# Shaping a minibinder against an S1 motif domain-containing protein

The starting design is a 67-residue helical minibinder that lays its second and third helices, and the loop after them, against an S1 motif domain-containing protein from Actinomycetes. All structures and effects on binding described here are computed, not measured.

Target sequence: MRPWRSVDGQFLYLPAGQDVWDQLRSRLQLGQQLTGTVVWVPNPRATGIGVDVDLPIGGFVDVFQLPHDTTRWPVVGTQMAFYVWWMDDRPQIRLLPADPHYRREDFDEWVLHEDTLAAAAYRAHHGTG

Starting binder: MSIVEIAKELLKAVENEDYEKIRDVMEKYNKEVRDDYDLLDIVSFYQDKEQAVRDIKRRIEKLKKQQ

Predicted complex (target, then binder):
Amino acid sequence: MRPWRSVDGQFLYLPAGQDVWDQLRSRLQLGQQLTGTVVWVPNPRATGIGVDVDLPIGGFVDVFQLPHDTTRWPVVGTQMAFYVWWMDDRPQIRLLPADPHYRREDFDEWVLHEDTLAAAAYRAHHGTG
Amino acid sequence: MSIVEIAKELLKAVENEDYEKIRDVMEKYNKEVRDDYDLLDIVSFYQDKEQAVRDIKRRIEKLKKQQ
Repeated sequence: MRPWRSVDGQFLYLPAGQDVWDQLRSRLQLGQQLTGTVVWVPNPRATGIGVDVDLPIGGFVDVFQLPHDTTRWPVVGTQMAFYVWWMDDRPQIRLLPADPHYRREDFDEWVLHEDTLAAAAYRAHHGTG
Repeated sequence: MSIVEIAKELLKAVENEDYEKIRDVMEKYNKEVRDDYDLLDIVSFYQDKEQAVRDIKRRIEKLKKQQ
């Protein structure tokens, strides 16, 4: 069952349960590439976007990963590549757009200085220097 | 900054349609917001401003009672 659903005219995130997530999370890797379809862009500029990655757990791109120039945001229906950016106990996959066009304008400089485990993992996988 | 204070900053930003402030708060306090599914869902996916304002206010009151 897909985690992004329309219920009574409301678009909702309804992921599989914690047991399914724990099993899936053990098989995913930071930096792994997934193909996904953008399914939810509620407020460009303000909020993140929802992504269907053909798994019972949904993907999210945080707003701070996305360009300030909203003409560069993907529209609903766009199929594109993502990297697994971060995972934790919550049943969700945080994603980074693989194509730099869909990333914040200063991504290359920002990622060098971002003090998070996700950024460190990205730098390790992509050899930024 | 506590989750209650973060939620109050998000409330003001949503009320004022201050999209850059919403983005800045989500970036700066991403870890704290991600640990509250209700707040995360409201701010990440709202379409109706007035409903989002009501929902954030309701969430703030619940969070205060947990302290």

On binder helix 2, Y19 and I22 rest against target A46, while R23 and E27 reach the area around target V63, F64, H68 and R104. On helix 3, Y37 meets target R90, and F45 sits among the target's aromatic W4, W40 and F60. Each variant is built on and compared with the current lead, initially this design.

## Helix 2 and the loop after helix 3

What does Y19F+N30S do?

Result: The pair is predicted to be neutral and is not kept. Without its hydroxyl, binder residue 19 still meets target A46 but leaves R45. Binder S30, like the asparagine before it, only grazes target F64.

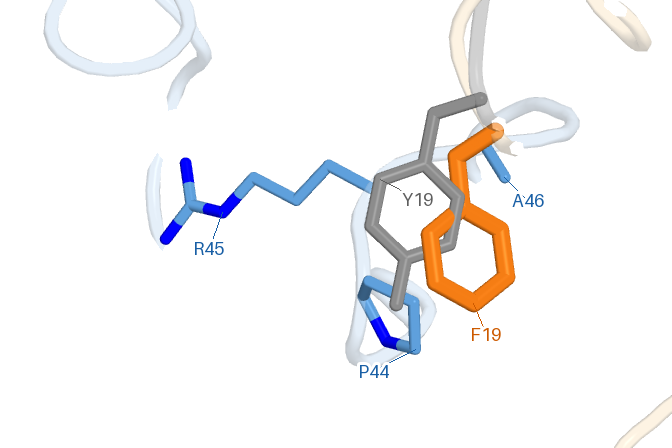
Y19F near target P44, R45 and A46, with the old side chain gray, the new one orange and target residues blue. Only one of the repeated predictions is pictured each time, with dashes for its possible hydrogen bonds; some don't hold up in repeat predictions, and the text doesn't count them.

How does N30Y+Q47S fare?

Result: The modelled interaction is about as strong as before, so the current lead stays. Binder Y30 reaches target F64, W110 and E114, and S47 retains the glutamine's contact with target W40. The added contact brings no net gain in this pairing.

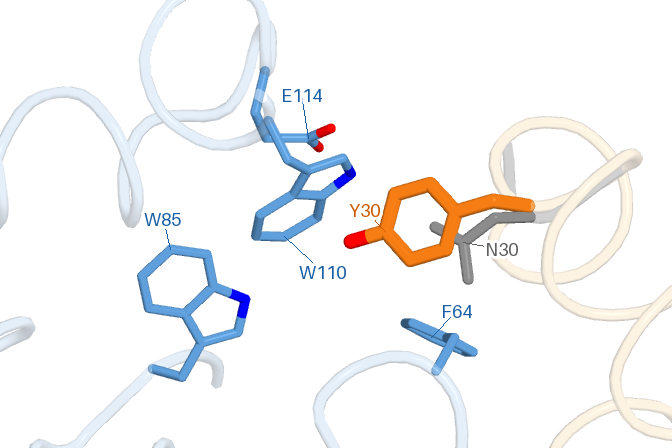
N30Y near target F64, W110 and E114, with the old binder laid onto the new pose.

## Helix 3, its loop and their neighbors

What happens with Y37L?

Result: Predicted binding is essentially unchanged, and the mutation is dropped. Leucine lies against target R90 as tyrosine did, suggesting that this contact does not require an aromatic ring.

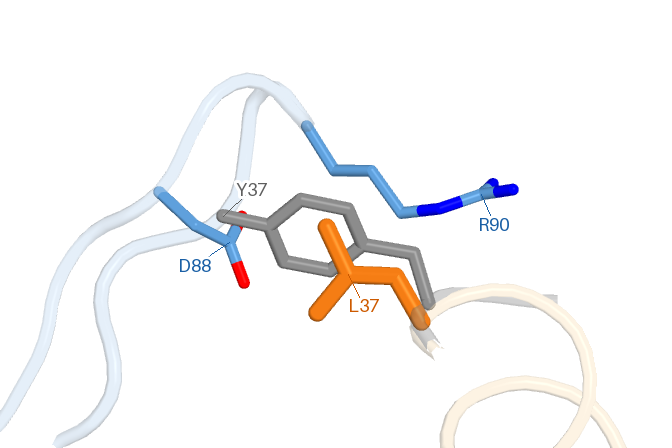
Y37L beside target D88 and R90, with the old binder laid onto the new pose.

What happens with Y37H?

Result: The modelled interaction gets much stronger, and this variant becomes the current lead. Binder H37 still lies against target R90. Elsewhere, binder L40 gains contact with target R94, and binder Y46 meets target A46 while losing a backbone hydrogen bond to target N43. A compact polar ring may suit the charged loop around target R90, though the contacts do not fully explain so large a gain.

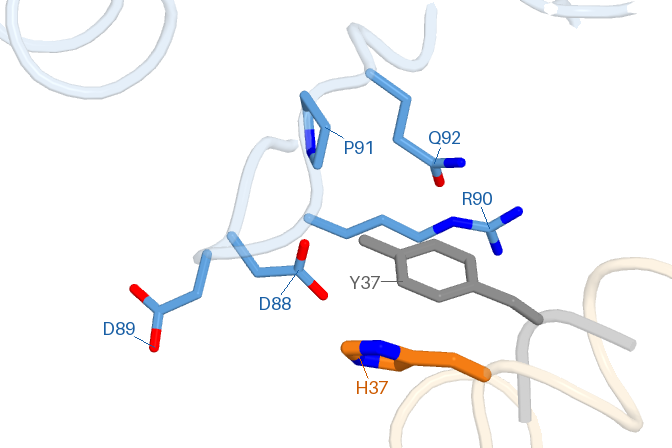
Y37H beside target D88, R90 and Q92.

What is the effect of Q47L?

Result: This is a far poorer predicted binder and is set aside. In the binder's loop, leucine keeps the glutamine's contact with target P42 and adds target W40. Binder H37 gains a hydrogen bond to target D88, while binder E27 loses one to target W110. These exchanges offer no clear reason for the drop.

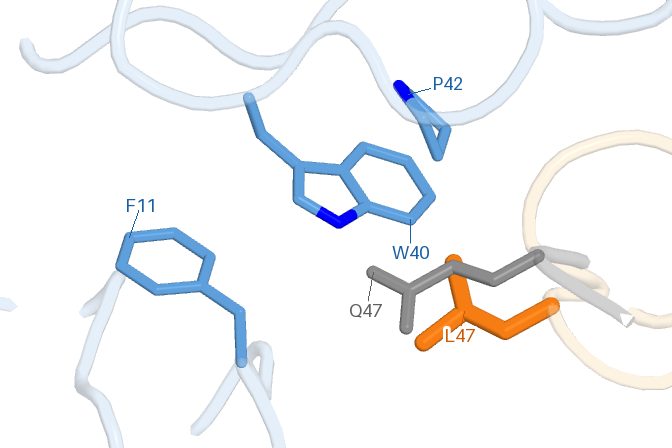
Q47L near target F11, W40 and P42.

How does F45A change things?

Result: It is predicted to be strongly deleterious, so F45 stays. The phenylalanine touches target W4, W40 and F60, whereas alanine reaches only target W40. A methyl group probably leaves this aromatic patch underfilled.

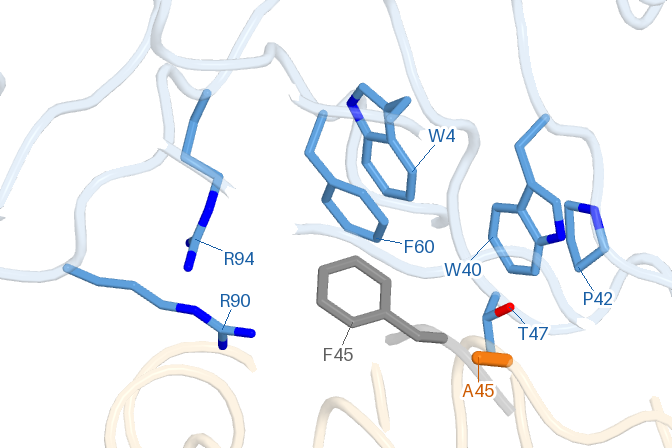
F45A among target W4, W40 and F60.

What comes of E20P+S44L?

Result: Predicted binding is far weaker, with no reliable placement of the binder, and the pair is discarded. In the current lead, E20 hydrogen-bonds to target H68, and S44 lightly brushes target T47, F60, D62 and R94, among others. Proline may disturb helix 2, or leucine may crowd a tight space, but their effects cannot be separated.

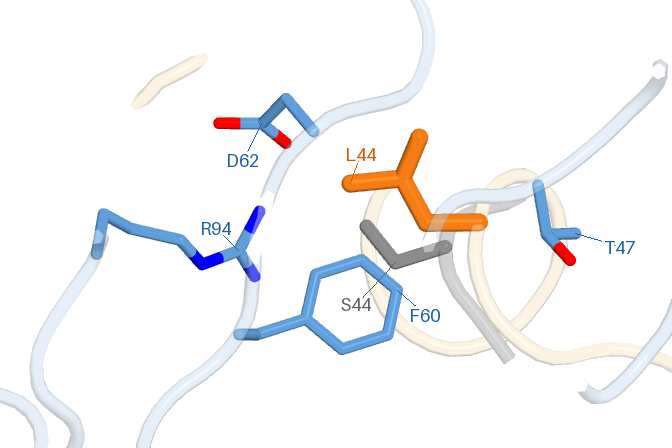
S44L near target T47, F60, D62 and R94, with the variant laid onto the earlier design's pose.

What does D41I do?

Result: The variant is a much poorer predicted binder, its pose is uncertain, and it is not kept. Binder D41 forms a salt bridge with target R90. Isoleucine cannot pair with that positive charge, a likely cause of the loss.

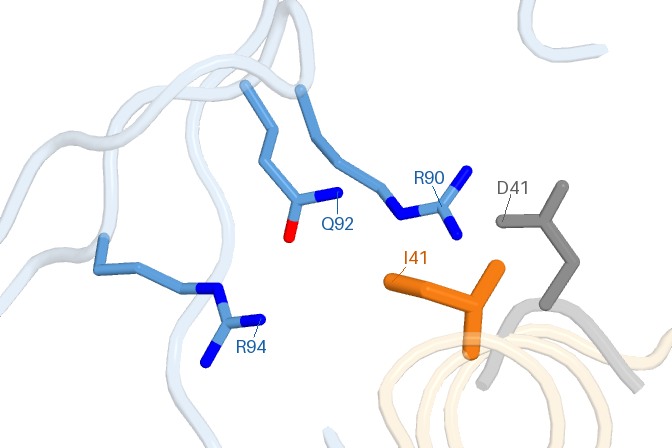
D41I facing target R90, Q92 and R94.

How does Y46L fare?

Result: The modelled interaction gets weaker, so tyrosine stays. From the binder's loop, Y46 rests against target A46 and T47, while leucine only skims target W40 and T47. The larger ring appears to cover this stretch of target loop better.

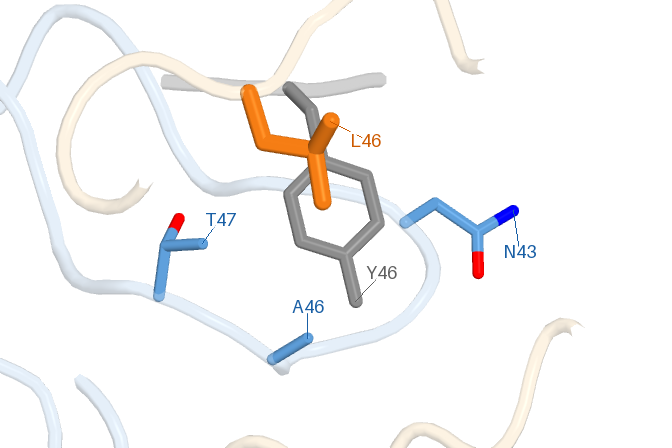
Y46L beside target N43, A46 and T47.

## The surfaces around target F60 and F64

What follows from E27D+F45I?

Result: The pair is predicted to be highly deleterious, yields no trustworthy pose, and is dropped. In the current lead, E27 touches target F64, forms a salt bridge with R104 and hydrogen-bonds to W110, while binder F45 occupies the aromatic patch. Aspartate may fall short of those partners and isoleucine may fill the patch poorly, but neither is tested alone.

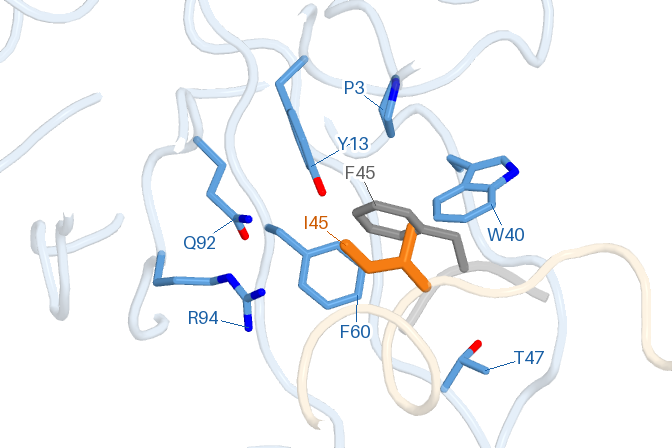
F45I near target W40, F60, Q92 and R94.

What is the effect of E27Y?

Result: It makes a better predicted binder and joins H37 in the current lead. Tyrosine gives up the salt bridge and hydrogen bond, and lies against target F64, H68 and R104. It also removes a negative charge close to target E114, so both ring packing and reduced repulsion may help. The pose shifts, with binder R23 now bonding to the backbone of target R45 and binder E20 losing its bond to target H68.

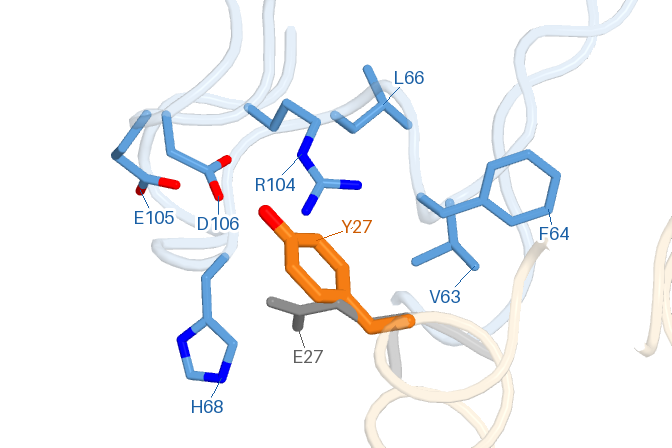
E27Y near target F64, H68 and R104, with the old binder laid onto the new pose.

What happens with F45T?

Result: The modelled interaction gets much weaker, and the current lead stands. In the shifted pose, binder F45 contacts target W4 and F60, but threonine retains only F60. As with alanine, a small side chain seems unable to span the patch.

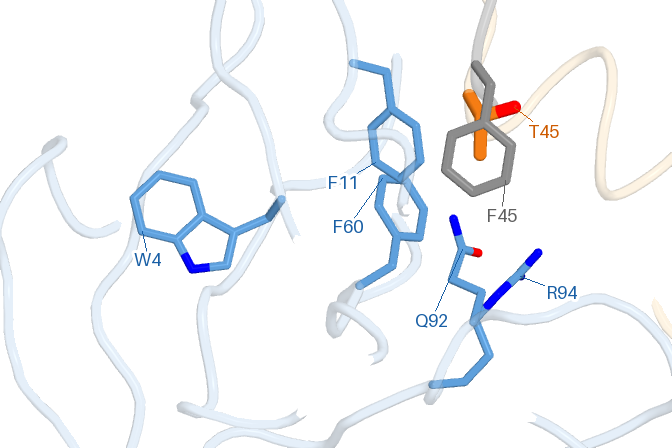
F45T near target W4, F11 and F60.

## Polar contacts along helices 2 and 3

How does R34N+H37F change things?

Result: Together they are predicted to be strongly deleterious and are not carried forward. Binder N34 still touches target F64 but lacks the arginine's salt bridge to target E114. Binder F37 lies against target R90 and R94 without the hydrogen bonds that H37 makes in the current lead, to target D88 and, through backbone, to R90. Either loss of polar pairing could be responsible.

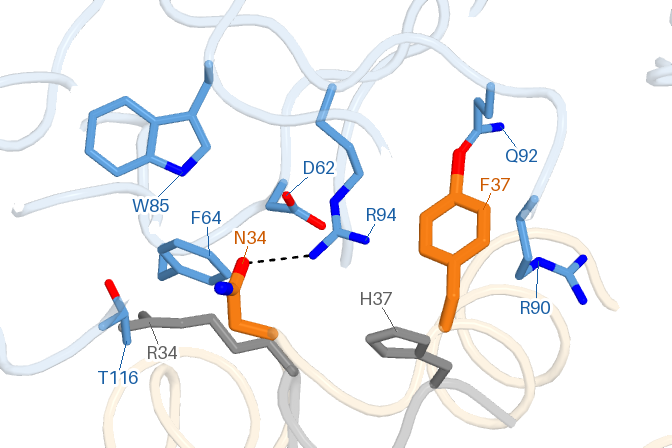
R34N+H37F near target F64, R90, R94 and T116.

What does R23N do?

Result: The mutation is predicted to be beneficial and enters the current lead. Asparagine keeps the arginine's hydrogen bond to the backbone of target R45 and adds one to the backbone of T47. It stays against target A46 and V63 while leaving T70. A short amide, able to donate and accept hydrogen bonds, plausibly fits this loop backbone better than a long, flexible cation.

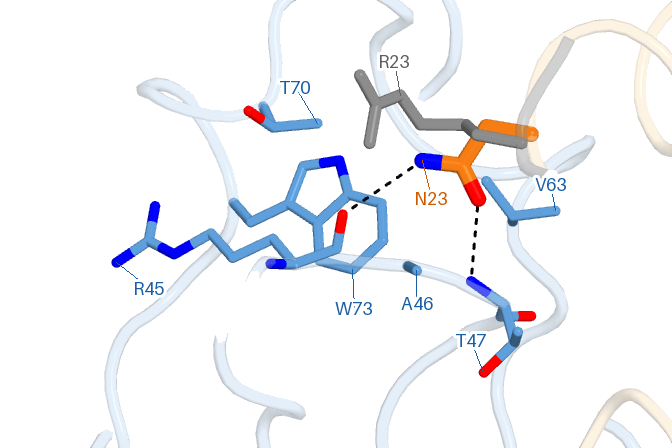
R23N beside target R45, A46, T47 and V63.

What comes of N30H+L40W?

Result: The modelled interaction gets stronger, and both mutations are kept. Binder N30 touches only target F64, whereas H30 also meets target W110 and hydrogen-bonds to it and to E114. Binder L40 touches target R94, and tryptophan adds contact with target W86 and D62, including a hydrogen bond to D62. Both rings combine packing with polar bonding, so either or both may supply the gain.

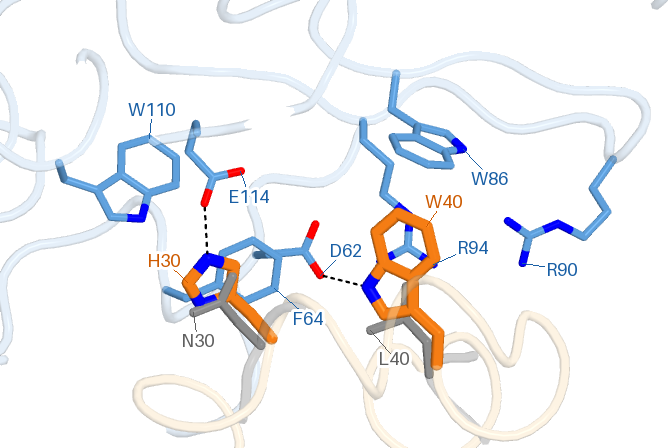
N30H+L40W among target D62, F64, W86, R94, W110 and E114.

How does D41A fare?

Result: It gives a far poorer predicted binder and is rejected. In the current lead, D41 forms salt bridges with target R90 and R94 and a hydrogen bond with Q92. Alanine holds no consistent contact, the pose shifts, and binder H30 loses target W110. Together with D41I, this suggests that the carboxylate anchors helix 3.

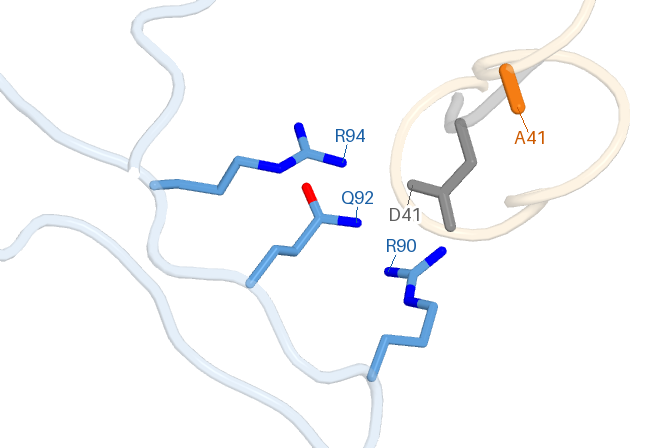
D41A facing target R90, Q92 and R94.

## The whole interface

The best design carries R23N+E27Y+N30H+Y37H+L40W. It is a far better predicted binder than the start, and its interface is modelled with confidence.

Final binder: MSIVEIAKELLKAVENEDYEKINDVMYKYHKEVRDDHDLWDIVSFYQDKEQAVRDIKRRIEKLKKQQ

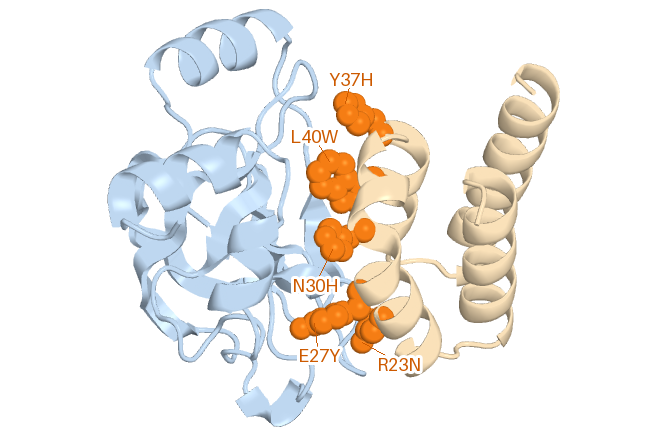
The whole final complex, with the target pale blue, the binder pale orange and side chains that differ from the start as orange spheres.

Along binder helix 2, the predictions favor a short amide at 23 for the backbone of target R45 and T47, and tyrosine over glutamate at 27 for the surface formed by target V63, F64, H68 and R104. Histidine at 30, facing target W110 and E114, is favored jointly with tryptophan at 40 on helix 3, facing target D62, W86 and R94. Binder R34 pairs with target E114 and D115, though its individual contribution is untested.

Along binder helix 3, they favor histidine at 37 beside target D88 and R90, aspartate at 41 for target R90 and R94, and phenylalanine at 45 against target W4 and F60. They disfavor small side chains at binder position 45, nonpolar ones at 41, and leucine at loop positions 46 or 47, as well as the pairs E20P+S44L, E27D+F45I and R34N+H37F. Overall, the models favor rings on this target's aromatic surfaces and matching polar groups at its charged residues and exposed backbone.